The target is riboflavin kinase from Panagrolaimus.

Target sequence: MPASKKSLSALPIFLRGKVVRGYGRGGRELNCPTANLDEAAVKAFPSDAPTGVYVGFAKVNNDKVFPMAMSVGFNVHYGVDHKTVEVHILHEFENDFYDALITAVALKYLRPMKQFKSKEELIEAIEEDKNAARNLVNDPHLSKWIQHSYFSNSNKL

Starting binder sequence: MIELTRKNRKFGARLFVKKNDDGTYDLKFEAGMYSGSFSASTIEELKKAIDELDEIADEIIKQ

A model of the two together, with the target as the first chain:
Amino acid sequence: MPASKKSLSALPIFLRGKVVRGYGRGGRELNCPTANLDEAAVKAFPSDAPTGVYVGFAKVNNDKVFPMAMSVGFNVHYGVDHKTVEVHILHEFENDFYDALITAVALKYLRPMKQFKSKEELIEAIEEDKNAARNLVNDPHLSKWIQHSYFSNSNKL
Amino acid sequence: MIELTRKNRKFGARLFVKKNDDGTYDLKFEAGMYSGSFSASTIEELKKAIDELDEIADEIIKQ
């Protein structure tokens, strides 16, 4: 089955997790836009949902809800048994948010994880992912999820 | 491979370079969910690729 068909049956995906440090990302950069979620969130990700890139909405702690991209894959540095969930919130934060709680709803599956072999493909993928996330705001059927109760009462793991 | 560090990079993108025995270069780029492997045939191409990948890293964080 194509991954897109399987991902449609699994959506929406509701997920909460604390931000943990990823390999090689231990706070050396300000405004780190990606957040690795803790083991509890990784285990909560539906086992029958495909790995790859999703888009939806997320918030940090009790901050505003923003568009996000979520990547679900395996950490190549730790072998294939180490599934990871990373959330890239489309908002520039002033500070790192390690130990923060991420509340996320994935609404669409975009694509499998990909190792890019040209800079043009890499640029194109970045822009396509951003456009997919921005388009969630422009579609009333999808933007309503910003106001979903999951975000209103979500500070509890 | 040797990791290149850029002070002006605001996002935890990582770039690795290896000089091959034949004088060519391999590059590996990792920035969140984005990763890629590239090559350069000359030092001039390598320098251009490094600058381009730094710009791509900045683009990832732009709204």

Nothing here is measured: all structures and effects on binding are computed predictions.

## Round 1

Changing binder Gly36 to Leu, Ile56 to Glu and Gln63 to Asn is expected to hurt greatly. The variant cannot be placed reliably, so its contacts are unknown. Leucine may crowd target Gln115 and Phe116, while glutamate puts a charge where Ile56 meets target Lys119, Leu122 and Ile123.

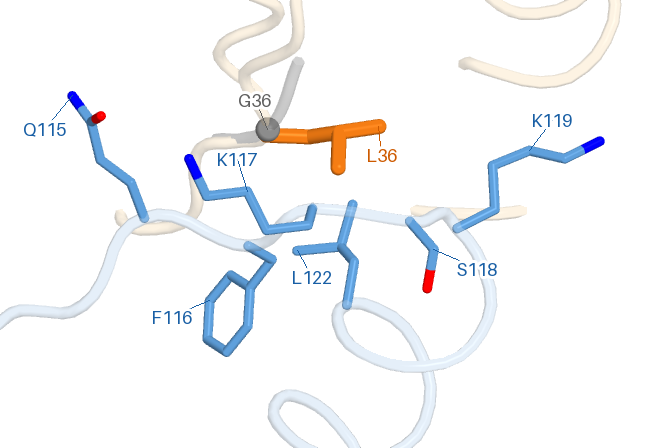
Gly36 to Leu near target Gln115 and Phe116, with the old side chain gray, the new one orange and target residues blue. Each close-up shows one of several predicted models, with close polar atoms joined by dashes; a bond that most other predictions lack is treated as absent in the text.

## Round 2

With Lys10 to Asn, Phe29 to Gln and Phe38 to Tyr, the binder ranks far lower than the start. Gln29 only grazes target Leu122, and both Tyr38 and binder Leu53 lose target Lys119. Added polarity probably loosens this hydrophobic cluster, although Asn10, now against target Glu29, may contribute.

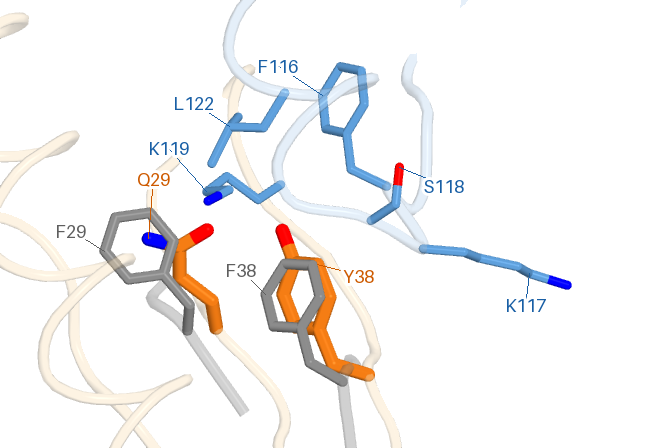
Phe38 to Tyr and Phe29 to Gln, near target Phe116, Lys119 and Leu122.

## Round 3

The calculation strongly disfavors Leu53 to Val with Glu59 to Asp in the starting binder's helix. The smaller valine no longer reaches target Lys119, a plausible cause. Aspartate keeps both the backbone hydrogen bond to target Lys130 and the unfavorable proximity to target Glu127.

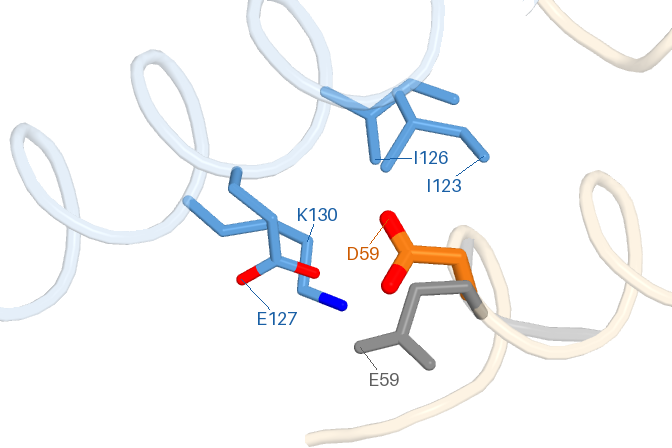
Glu59 to Asp, near target Glu127 and Lys130.

## Round 4

Arg9 to Lys and Lys10 to Asn, in a binder loop, are expected to give a much weaker binder than the start. The loop gains contacts with target Glu94, Asn95 and Phe97, but the binder shifts, losing its Met33 contact with target Ser71 and its Ile61 contact with target Pro33. The new contacts apparently do not compensate.

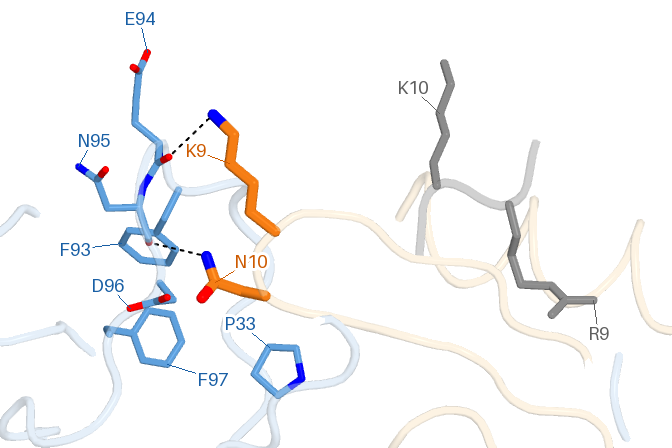
Arg9 to Lys and Lys10 to Asn near target Glu94, Asn95 and Phe97, with the old binder overlaid on the new pose.

## Round 5

Changing Ser37 to Leu and Gln63 to Asn is expected to help, and this binder becomes the best design so far. Leu37 keeps the strand's backbone hydrogen bond with target Phe116 and adds contact with target Gln115 and Lys117. Terminal Asn63 rests against target His91 and bonds to its backbone. Either change could carry the gain.

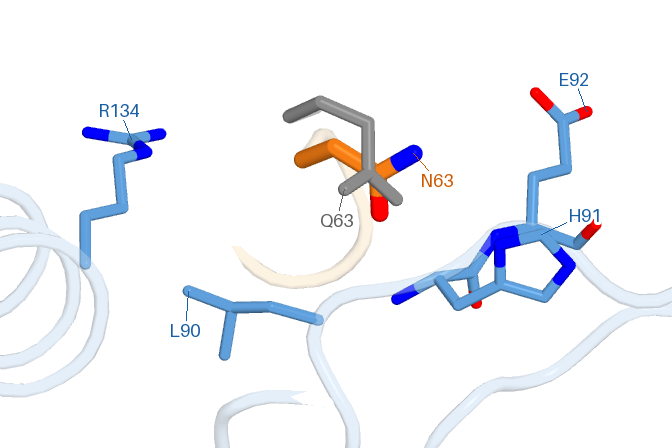
Gln63 to Asn, near target His91 and Arg134.

## Round 6

Arg14 to Glu with Glu59 to Leu ranks about level with the round 5 binder and is not kept. Leu59 adds hydrophobic contact with target Ile123 and Ile126, while Glu14 gives up a hydrogen bond to target Gly24. The effects may cancel.

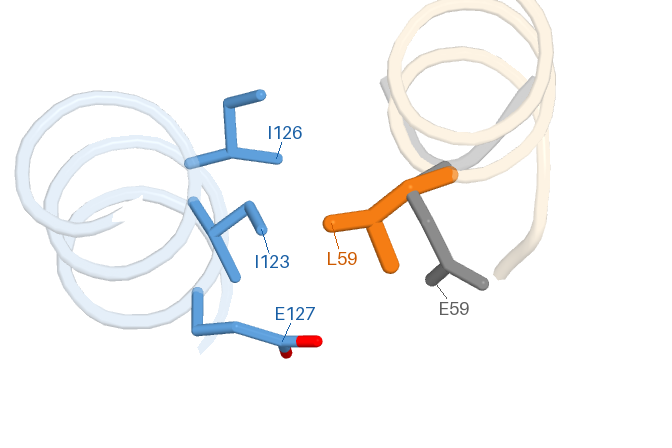
Glu59 to Leu, near target Ile123, Ile126 and Glu127.

## Round 7

Tyr34 to Trp, Ser35 to Asn and Ile61 to Val are expected to make little difference, so the round 5 binder stays. Trp34 retains the hydrogen bond to target Asp129 and trades target Leu122 for His88. Asn35 and Val61 preserve their predecessors' contacts with target Phe116 and Pro33, respectively.

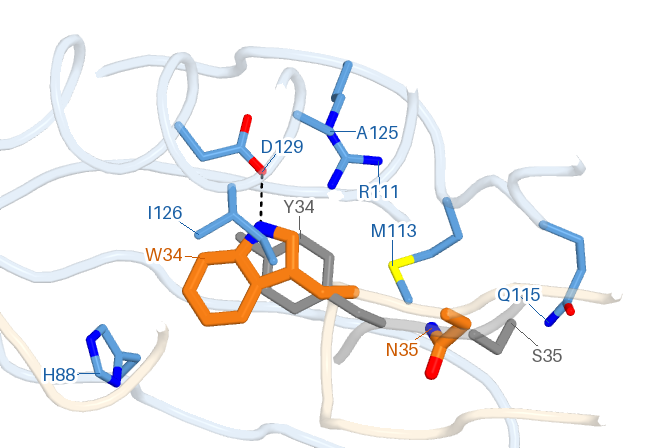
Tyr34 to Trp and Ser35 to Asn, near target His88, Ile126 and Asp129.

## Round 8

The binder with Phe11 to Ser, Tyr34 to Trp and Ser35 to Asn ranks higher and becomes the best design so far. Trp34 lays its larger ring against target His88, Ala125 and Ile126 and hydrogen-bonds to target Asp129. Ser11 largely withdraws from target Cys32 and Thr34.

Round 7 shares both strand changes, so the difference lies in adding Ser11, keeping Ile61, or both. The contacts do not clearly explain it.

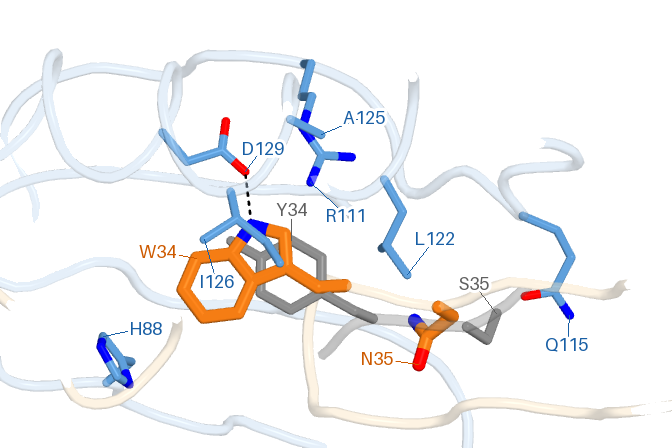
Tyr34 to Trp and Ser35 to Asn, near target His88, Ala125 and Asp129.

## Round 9

The calculation is indifferent to Arg14 to Glu with Gly32 to Ser, and the round 8 binder stays. Ser32 hydrogen-bonds to target Glu86, and Glu14 removes a positive charge near target Arg25. Both look useful, but exposed polar interactions may be worth little in water.

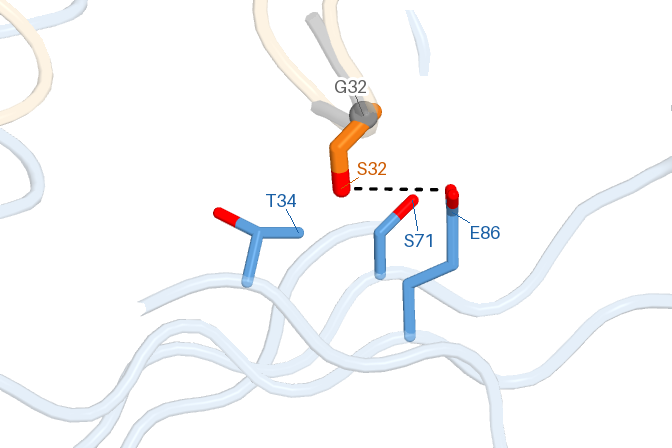
Gly32 to Ser, near target Thr34, Ser71 and Glu86.

## Round 10

Arg9 to Glu, Arg14 to Glu and Glu52 to Asp are together expected to hurt. Asp52 keeps the salt bridge with target Lys119, but binder Phe38 and Leu53 lose that lysine. The shorter acid may draw it away from its hydrophobic neighbors, though the charge reversals could also matter.

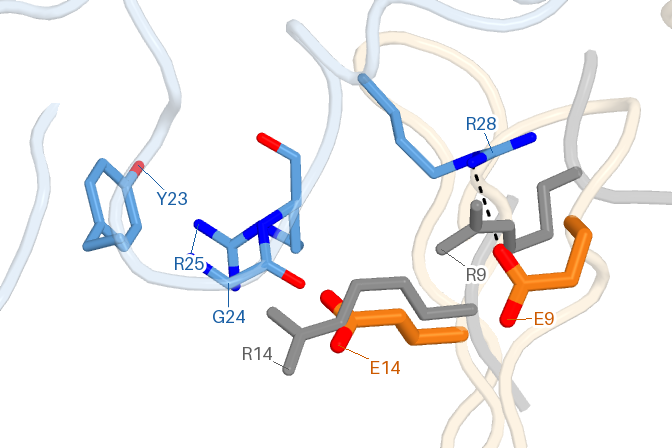
Arg9 to Glu and Arg14 to Glu, near target Gly24 and Arg25.

## Round 11

Phe38 to Trp with Glu59 to Asp ranks far below the round 8 binder. Trp38 and binder Leu53 both lose target Lys119, while Asp59 keeps its backbone bond to target Lys130. The bulkier ring may fit poorly beside the binder's helix, but its effect is not isolated.

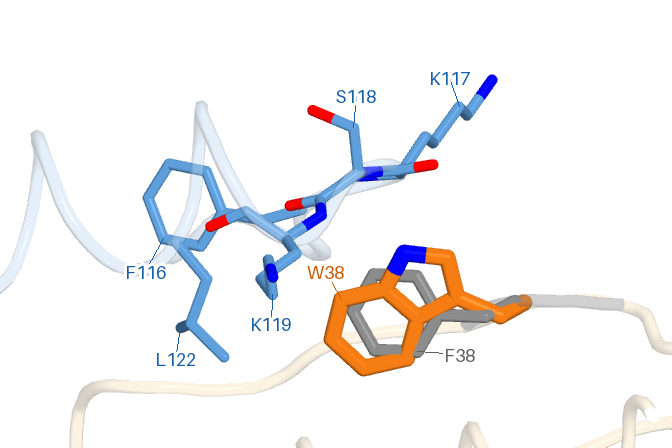
Phe38 to Trp, near target Lys117, Lys119 and Leu122.

## Round 12

Gly32 to Asn, Met33 to Asn and Glu52 to Pro are strongly disfavored by the calculation. No reliable binding arrangement emerges. Asparagine probably cannot replace methionine against target Val53, Ala69 and Met70, while proline cannot form the salt bridge to target Lys119 and may distort the binder's helix.

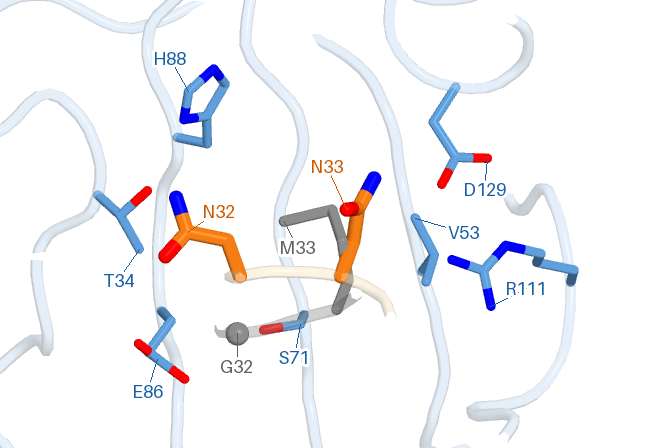
Gly32 to Asn and Met33 to Asn near target Val53, Ser71 and Glu86, with the variant overlaid on the earlier pose.

## Round 13

Ile60 to Val with Asn63 to Ala leaves the binder's rank about unchanged and is not kept. The smaller side chains lose contact with target Ile126 and Leu90 and the hydrogen bond to target His91. Their backbone bonds persist, suggesting that side-chain size matters less here.

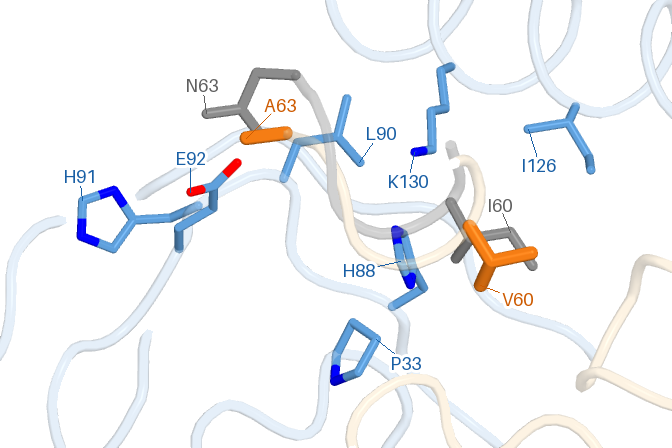
Ile60 to Val and Asn63 to Ala, near target His91, Ile126 and Lys130.

## Round 14

A much weaker binder is expected from Leu37 to Ile, Ile56 to Phe and Glu59 to Asp. The binder shifts, and its positions 52, 53 and 56 all stop packing against target Lys119. Ile37 keeps the strand pairing, so the bulky Phe56 is a plausible cause, with Asp59 also suspect.

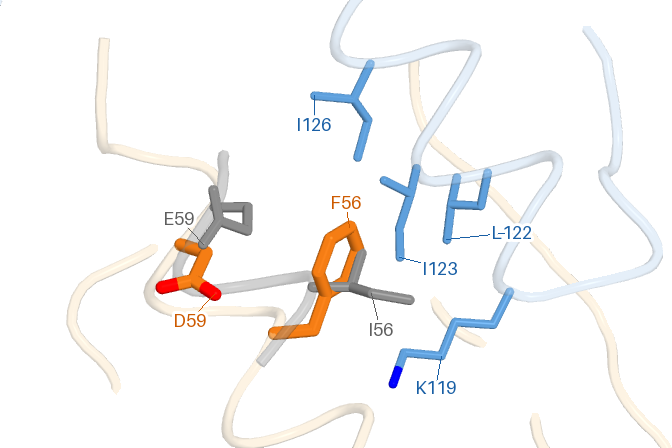
Ile56 to Phe and Glu59 to Asp, near target Lys119, Leu122 and Ile126.

## Round 15

Phe29 to Met with Phe38 to Val ranks lower than the round 8 binder. Met29 still reaches target Leu122, but Val38 retains only target Ser118, and binder Leu53 loses target Lys119. Valine seems too small to fill the ring's place.

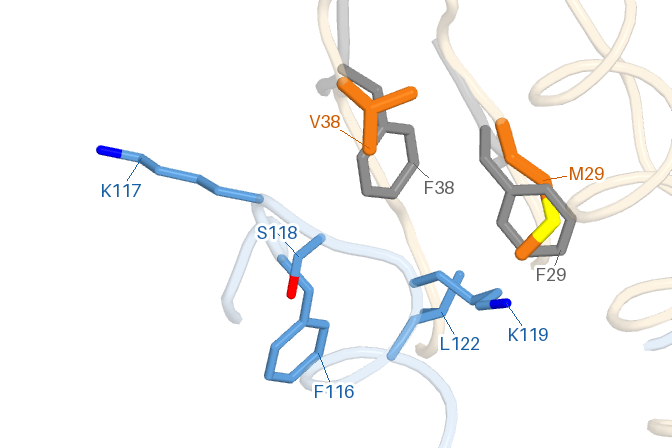
Phe38 to Val and Phe29 to Met, near target Ser118, Lys119 and Leu122.

## Round 16

Changing binder Phe38 to Thr and Ile61 to Tyr is expected to hurt greatly. Thr38 hydrogen-bonds to the backbone of target Lys117 but gives up the ring's packing, probably a poor exchange. Tyr61 contacts target Pro33 instead of Glu92, and binder Asn63 loses its hydrogen bonds to the target, which may add to the cost.

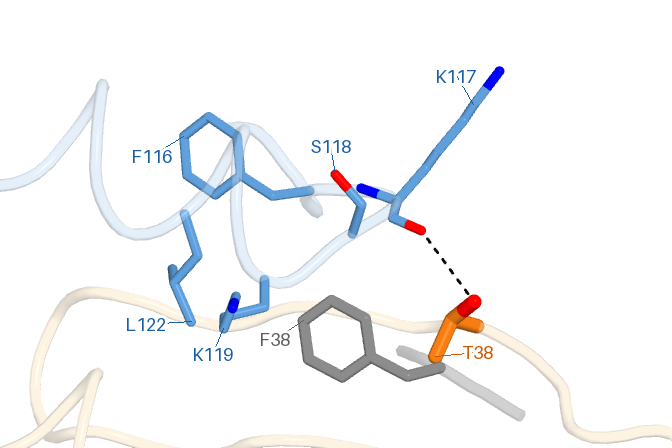
Phe38 to Thr, near target Lys117, Lys119 and Leu122.

## What the predictions favor

The best design overall comes from round 8 and carries Phe11 to Ser, Tyr34 to Trp, Ser35 to Asn, Ser37 to Leu and Gln63 to Asn.

Final binder sequence: MIELTRKNRKSGARLFVKKNDDGTYDLKFEAGMWNGLFSASTIEELKKAIDELDEIADEIIKN

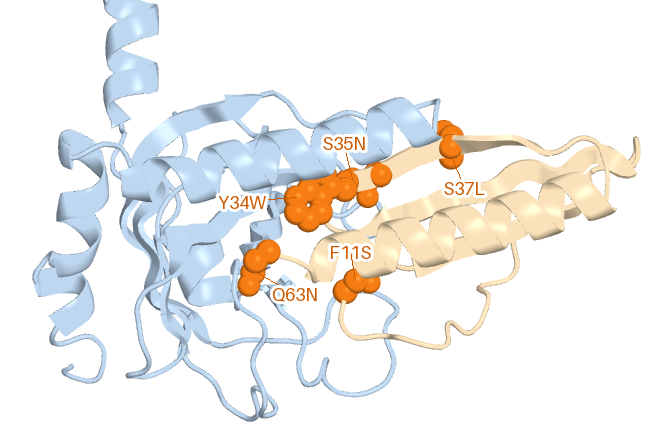
The final complex, with the target pale blue, the binder pale orange and side chains that differ from the start as orange spheres.

The predictions favor a closely fitted hydrophobic cluster of binder Phe29, Phe38, Leu53 and Ile56 around target Lys119 and Leu122, with binder Glu52 pairing with the lysine's charge. Every variant that loses the contact between binder Leu53 and that lysine ranks lower.

They also favor a binder strand whose positions 35 and 37 bond through the backbone to target Phe116. Just before these, the binder is best served by methionine at 33, against target Val53 and Ala69, and an aromatic hydrogen-bond donor at 34, facing target Asp129. Binder positions 11, 60 and 63 tolerate smaller side chains.

Because changes come in groups, the cautions are inferences. The predictions argue against replacing binder Phe38 with anything larger, smaller or more polar, placing charge or bulk at 56, shortening Leu53 or Glu59, or trading hydrophobic packing for peripheral hydrogen bonds.